Student: How does a small helical binder grip a site where greasy side chains lie right beside charged ones, so that covering the first means accommodating the second? The target is a DUF3793 family protein from Bacillota.

Its sequence is: MKKDKFKQNKLSDQIVKYCSPTLAGLKSGNVFSVPCEDLQDMQYEIRSLNQRLAAKGIKIIPLRYSCKRCLLYVFRPTALKCDLADEQAYKILKDLGYKSCHPGECIGSLLKRLNSSRQFPHEIGLFLGYPPEDVCGYIKNKGKRSKCTGHWQVYGDENVALARFESFKRCTQIFCKMAALGLPIEELAVAG

The starting 63-residue minibinder is: MTEEHKAELEQIHQDFLDALQKVDDEYEASGGGMSKKEYQRKRRQKKKDFEDSLEALAKKVAQ

Computed backbone of the complex, before any changes:
Amino acid sequence: MKKDKFKQNKLSDQIVKYCSPTLAGLKSGNVFSVPCEDLQDMQYEIRSLNQRLAAKGIKIIPLRYSCKRCLLYVFRPTALKCDLADEQAYKILKDLGYKSCHPGECIGSLLKRLNSSRQFPHEIGLFLGYPPEDVCGYIKNKGKRSKCTGHWQVYGDENVALARFESFKRCTQIFCKMAALGLPIEELAVAG
Amino acid sequence: MTEEHKAELEQIHQDFLDALQKVDDEYEASGGGMSKKEYQRKRRQKKKDFEDSLEALAKKVAQ
Repeated sequence: MKKDKFKQNKLSDQIVKYCSPTLAGLKSGNVFSVPCEDLQDMQYEIRSLNQRLAAKGIKIIPLRYSCKRCLLYVFRPTALKCDLADEQAYKILKDLGYKSCHPGECIGSLLKRLNSSRQFPHEIGLFLGYPPEDVCGYIKNKGKRSKCTGHWQVYGDENVALARFESFKRCTQIFCKMAALGLPIEELAVAG
Repeated sequence: MTEEHKAELEQIHQDFLDALQKVDDEYEASGGGMSKKEYQRKRRQKKKDFEDSLEALAKKVAQ
């Protein structure tokens, strides 16, 4: 009667499930949607997790709240800065109306596009560590005629992409097993 | 989970970061002699080694 139901999904468990490649330092960011009955409770949990993950160079921000769901962005600011400094990435962002490649300004612009546009901003792949060539190919081809599909639709080197997808899958399986054995998320996360 | 297992996990993390730094240093020191493709292949191998070590630790903790 007084035993807590452990079946409640903690936010940290959802982050391990969806964001392990970022926790392991294999890519700059992940995004996922989670049920959110109370935005204030979600914001409190995010603040708590940010405190626990700060020493590992990881930050969590909400991108959008709609229909009792919250879209969460888990990322490494230093890695994002490097990704957005890429010449092709900057060109894609500039063509879409972004004014700089500075991470904070870019995230701000992404948030505005998420809230004011009817179409999902497909350039979000640049914030998730996807190759700029594949993001460009996706936008130009409207998501059609990719060479293969995994975490993103591939238009560039499929062998490299497939190796990355397998690494992400394996990393996620391992991290989920370790979390189930009791390791807290801040111990799983690689410093960076 | 024991303190010995936590220390092993920390060592696995450090070994991984050190391995990646070594590959990055070799690439920079090559002055263009190492191709981007070879550099990325070497980094991918270090990531695989890291995953192998984590999986082995996970099996130990599960026993």

Tutor: We can compare variants, each against the working design, meaning the best so far. Every structure and binding outcome here comes from computation rather than experiment.

Student: How does the binder change Leu57Met affect the favourability of binding?

Tutor: It is predicted to stay about the same. Either side chain rests against target Met178 from the binder's second helix, so flexible methionine seems to do leucine's job. Leu57 stays.

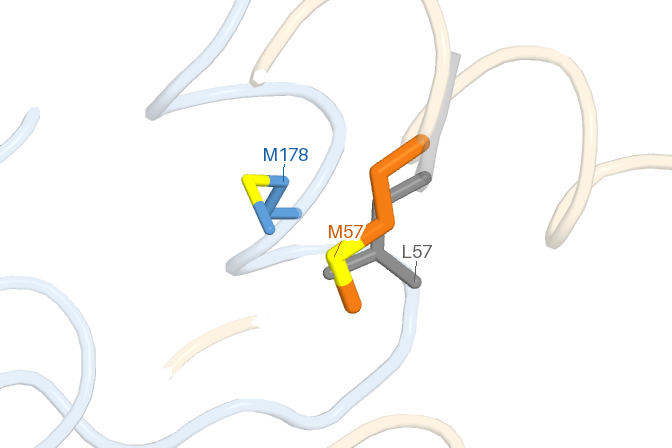
Leu57Met beside target Met178, with the old side chain gray, the new one orange and the target blue. Dashes in these pictures mark polar contacts in a single prediction; the discussion ignores those that don't recur across predictions.

Student: Briefly, what does Phe50Asp do to binding?

Tutor: It erodes predicted binding severely. Binder Phe50, in the second helix, lies against target Val190, while the variant has no reliable bound arrangement. A small charged group probably suits that greasy spot poorly, so Phe50 remains.

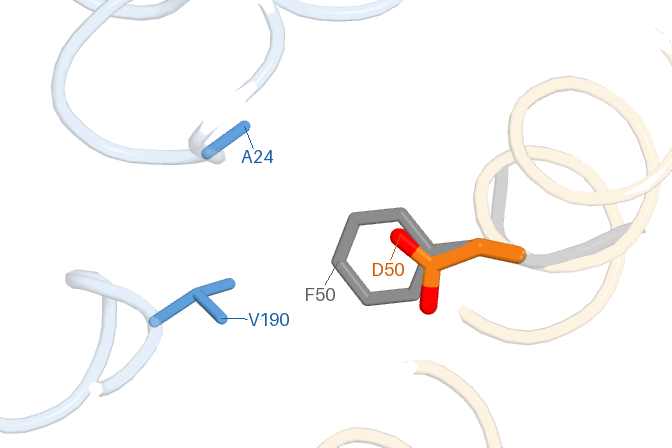
Phe50Asp laid onto the earlier pose, with target Ala24 and Val190.

Student: I'm curious whether Leu54Trp holds the target more firmly.

Tutor: No, far less firmly in the model. Binder Leu54 nestles against Ile174, Phe175 and Met178 on a target helix. With tryptophan, no convincing complex emerges, perhaps because the rings need more room. We keep leucine.

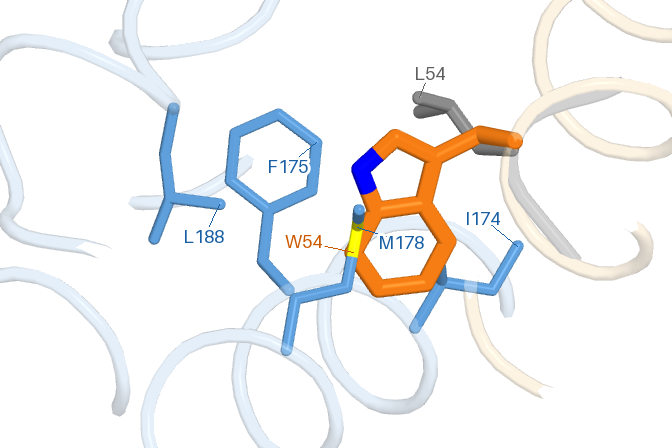
Leu54Trp laid onto the earlier pose, with target Ile174, Phe175, Met178 and Leu188.

Student: Would His13Tyr bind more weakly or more strongly?

Tutor: Much more weakly, by prediction. From the binder's first helix, His13 hydrogen-bonds to the backbone of target Leu188 and touches both that residue and Val190. Tyrosine leaves the placement uncertain, possibly being too long to preserve that bond. His13 stays.

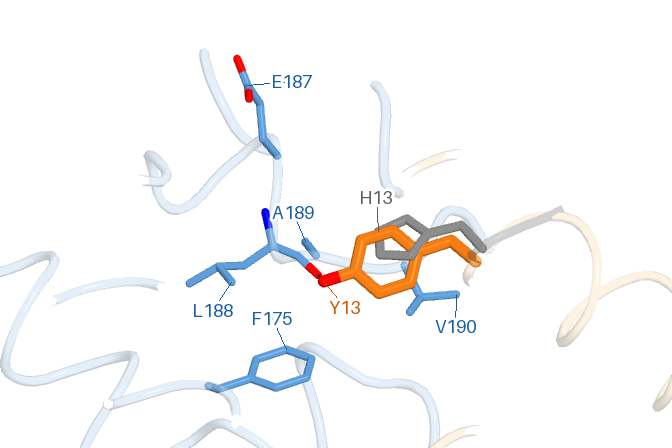
His13Tyr near target Phe175, Leu188 and Val190.

Student: Does Ala58Trp reduce affinity for the target?

Tutor: No, it raises predicted affinity greatly and joins the working design. This second-helix alanine only grazes target Met178 and Leu181, whereas tryptophan lies against both and Lys177, plausibly covering exposed nonpolar surface.

Elsewhere, binder Lys36 gains a salt bridge to target Asp86, and binder Arg44 and Phe50 reach target Val160 and Ala24, respectively. Some packing is lost: binder Glu51 with target Arg170, binder Leu54 with target Met178, and binder Glu55 with target Ile174.

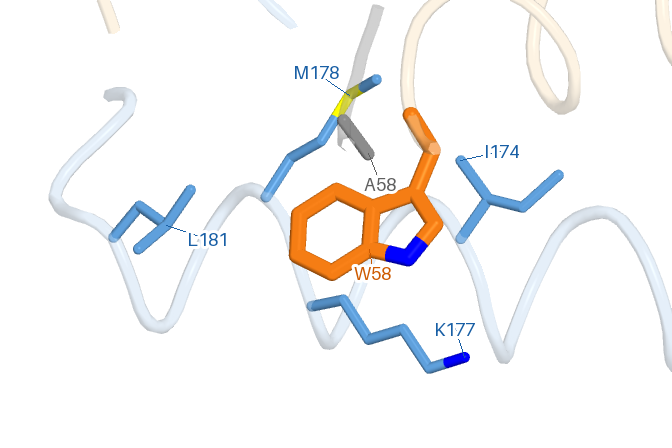
Ala58Trp with target Ile174, Lys177, Met178 and Leu181.

Student: Would a panel without Lys6Met be missing a better binder?

Tutor: No, predicted binding declines sharply. First-helix Lys6 touches target Leu183 in the working design, and the variant has no dependable pose. Lysine pairs with target Glu187 in the starting design, so its charge may matter, but the current contact doesn't explain the drop. Lys6 remains.

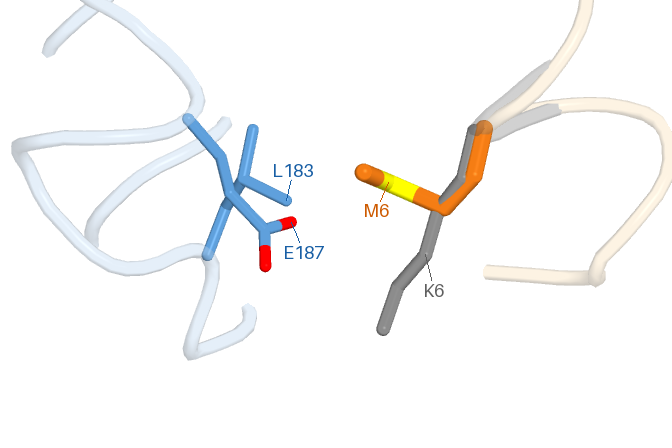
Lys6Met laid onto the earlier pose, with target Leu183 and Glu187.

Student: What happens to the favourability of binding with Leu57Ile?

Tutor: The computed favourability falls steeply, so leucine stays. Leucine meets target Met178, but with its isomer the binder cannot be placed reliably. Isoleucine branches next to the backbone, which may spoil the fit or strain the helix.

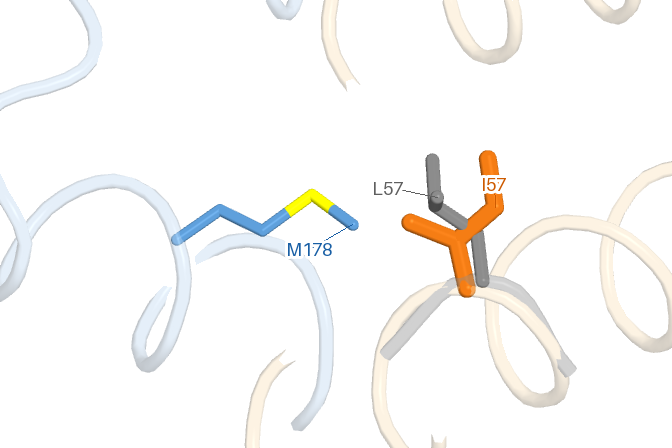
Leu57Ile laid onto the earlier pose, beside target Met178.

Student: How does Lys48Ala alter binding?

Tutor: It weakens modelled binding. Second-helix Lys48 sits near target Arg170, another positive charge, which alanine scarcely reaches. Binder Leu9, Glu51 and Val61 gain packing with target Leu183, Arg170 and Leu181, respectively, while binder Phe50 loses target Ala24. Relieving repulsion sounds helpful, and these shifts don't clearly explain the decline. Lys48 stays.

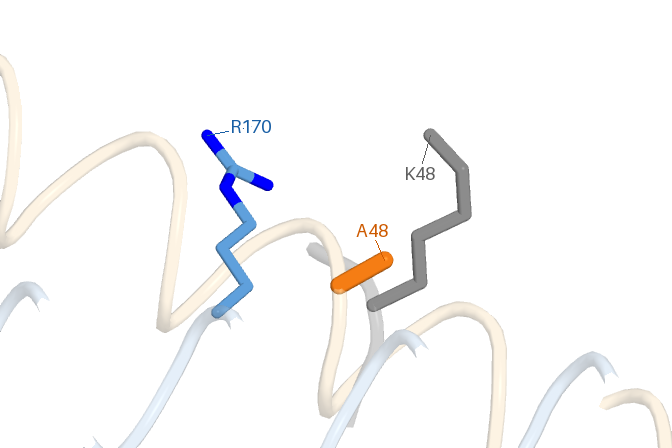
Lys48Ala beside target Arg170.

Student: Does Lys22Ala leave the target more firmly bound?

Tutor: No, far less firmly, according to the prediction, so Lys22 is retained. Neither residue at this first-helix position keeps contact with the target. Binder Lys36 loses its bridge to target Asp86, but gaining that bridge brings no clear benefit in the Leu57Met trial, so the cause is unclear.

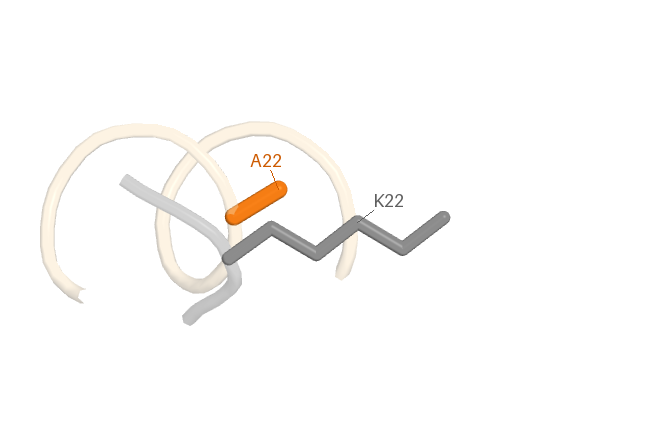
Lys22Ala, with no target residue close enough to draw.

Student: Would Leu57Tyr be weaker than the working design, or stronger?

Tutor: Far weaker is the prediction. Leucine's contact with target Met178 gives way to an unsettled complex, and leucine stays. Taken with methionine and isoleucine, this suggests that the position accepts a medium-sized nonpolar chain but neither early branching nor a bulky ring.

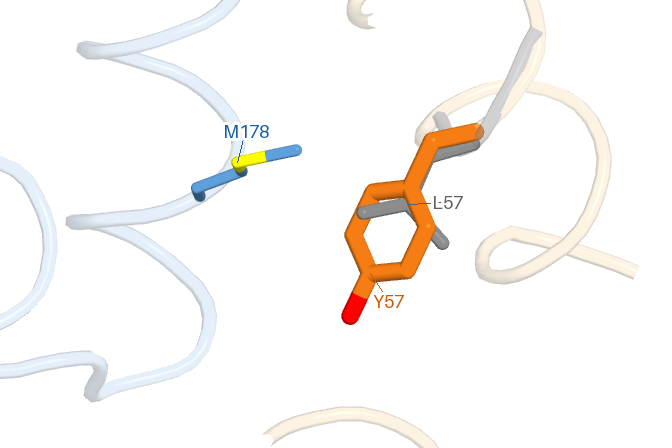
Leu57Tyr laid onto the earlier pose, beside target Met178.

Student: Does Glu55Thr reduce affinity for the target?

Tutor: Yes, computed affinity drops a long way. Second-helix Glu55 forms a salt bridge with target Arg170, and the variant yields no trustworthy pose. Short, neutral threonine presumably cannot replace that pairing. We keep Glu55.

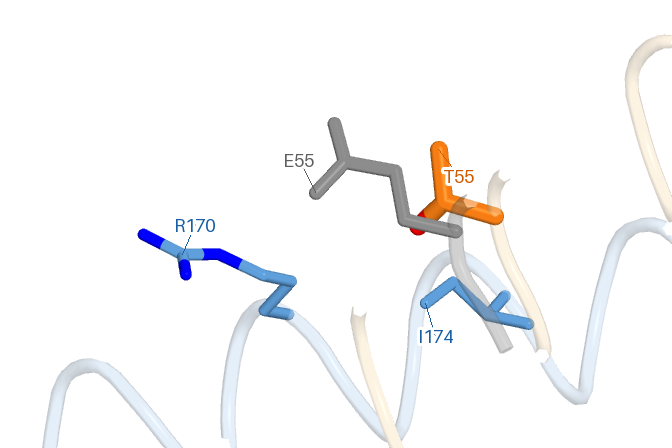
Glu55Thr with target Arg170 and Ile174.

Student: Would including His13Ile add a better binder to the panel?

Tutor: No, binding is expected to be much poorer, so histidine remains. The variant's position on the target is unresolved. Isoleucine's side chain cannot hydrogen-bond to the backbone of target Leu188, and since tyrosine also fares badly, both histidine's shape and its polarity probably count.

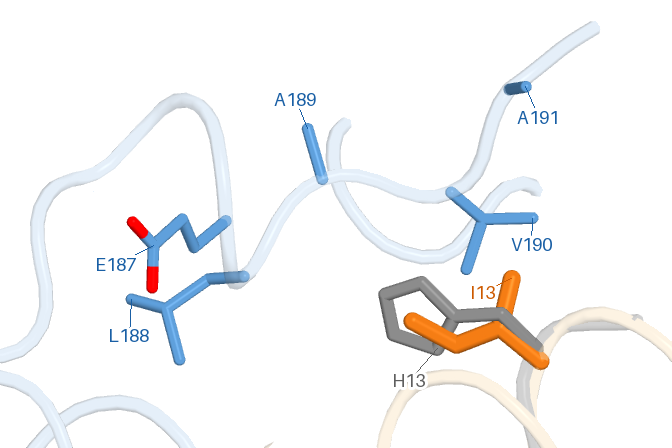
His13Ile laid onto the earlier pose, along target residues Glu187 to Ala191.

Student: How does Asp52Tyr affect the thermodynamics of binding?

Tutor: Binding becomes far less favourable in the model. Second-helix Asp52 also makes a salt bridge with target Arg170, whereas tyrosine gives no well-defined complex. Lost charge or added bulk could be responsible. Asp52 stays.

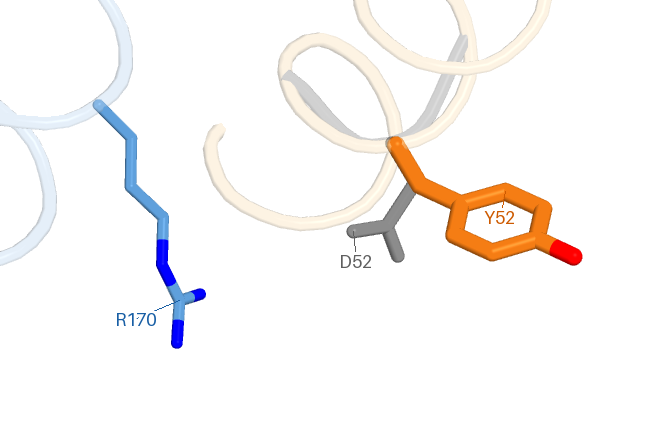
Asp52Tyr beside target Arg170.

Student: Can you sum up the effect of Leu17Ala?

Tutor: It greatly erodes predicted binding. First-helix Leu17 leans on Val190 and Ala191 in the target's terminal loop. Alanine is probably too short to cover them, and the binder's placement becomes doubtful. Leu17 is kept.

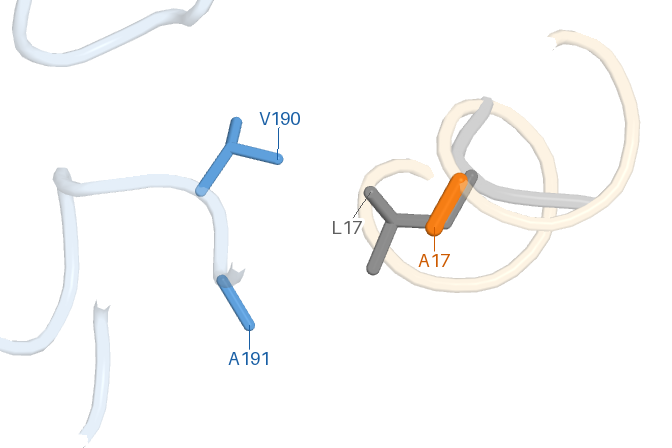
Leu17Ala laid onto the earlier pose, with target Val190 and Ala191.

Student: I wonder whether Glu10Arg holds the target more firmly.

Tutor: Yes, more firmly in the prediction, and it enters the working design. Neither side chain at this first-helix position touches the target consistently, so contacts don't explain the gain. A longer-range charge effect is only a possibility.

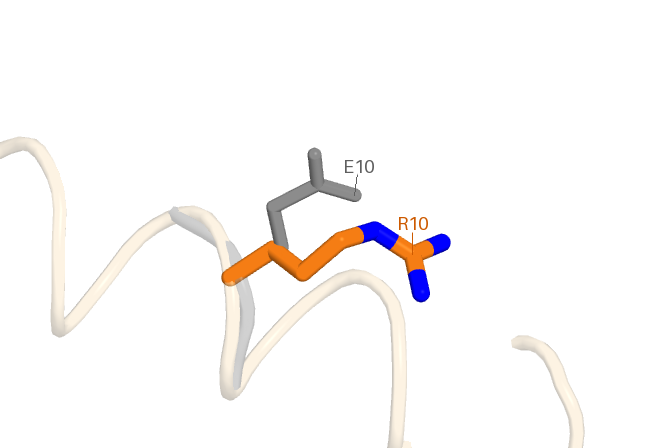
Glu10Arg, with no target residue close enough to draw.

Student: Would Glu51Val bind more weakly or more strongly?

Tutor: More strongly, as modelled, so it is carried forward. Second-helix Glu51 touches and hydrogen-bonds to target Ser167 and forms a salt bridge with Arg170. Valine instead fits against target Leu26 and Arg170. Binder Lys47 gains a hydrogen bond to the backbone of target Leu26, while binder Arg44 and Glu55 gain packing with target Arg164 and Ile174, respectively. Stripping water from a charged group is costly, so nonpolar packing may be the better bargain here.

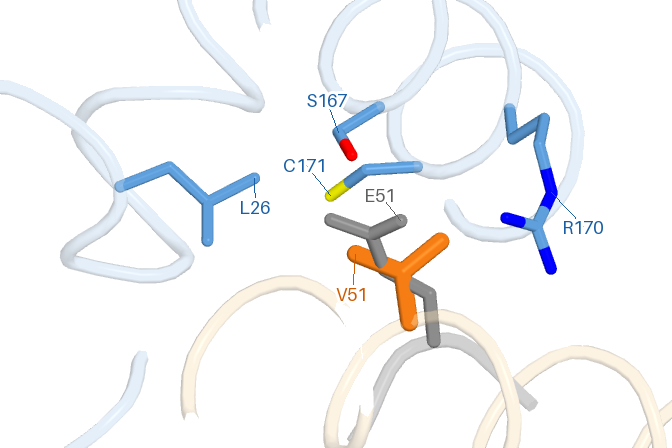
Glu51Val with target Leu26, Ser167, Arg170 and Cys171.

Student: Which design comes out best overall?

Tutor: Glu10Arg/Glu51Val/Ala58Trp, which is predicted to bind far better than the start and has a confidently modelled interface.

Its sequence is: MTEEHKAELRQIHQDFLDALQKVDDEYEASGGGMSKKEYQRKRRQKKKDFVDSLEALWKKVAQ

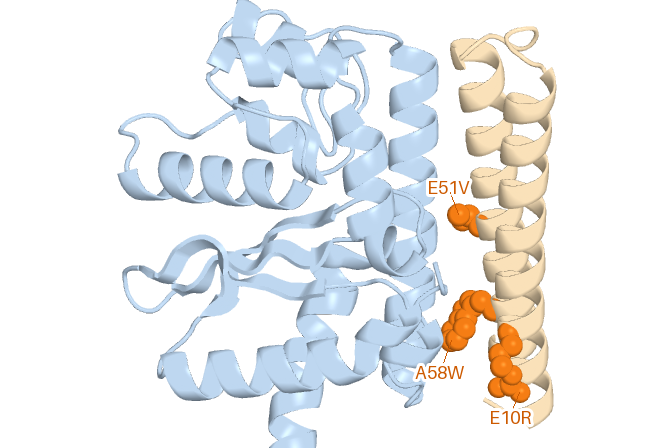
The final complex, with the target pale blue, the binder pale orange and the side chains of Glu10Arg/Glu51Val/Ala58Trp as orange spheres.

Student: So what does this target want from a binder?

Tutor: The predictions favour nonpolar side chains sized to their spots. Along the target helix from Ile174 to Leu181, that means a large ring at binder position 58, leucine at 54, and leucine or methionine at 57. Binder Phe50 and Leu17 cover target Val190, while binder His13 bonds to the nearby backbone.

Around target Arg170, they favour acids at binder positions 52 and 55 but valine at 51. They also prefer binder Lys6, Arg10, Lys22 and Lys48, for reasons the contacts leave open. They disfavour tryptophan at 54, isoleucine or tyrosine at 13 or 57, aspartate at 50, trimming 17 to alanine, and giving up the acid at 52 or 55.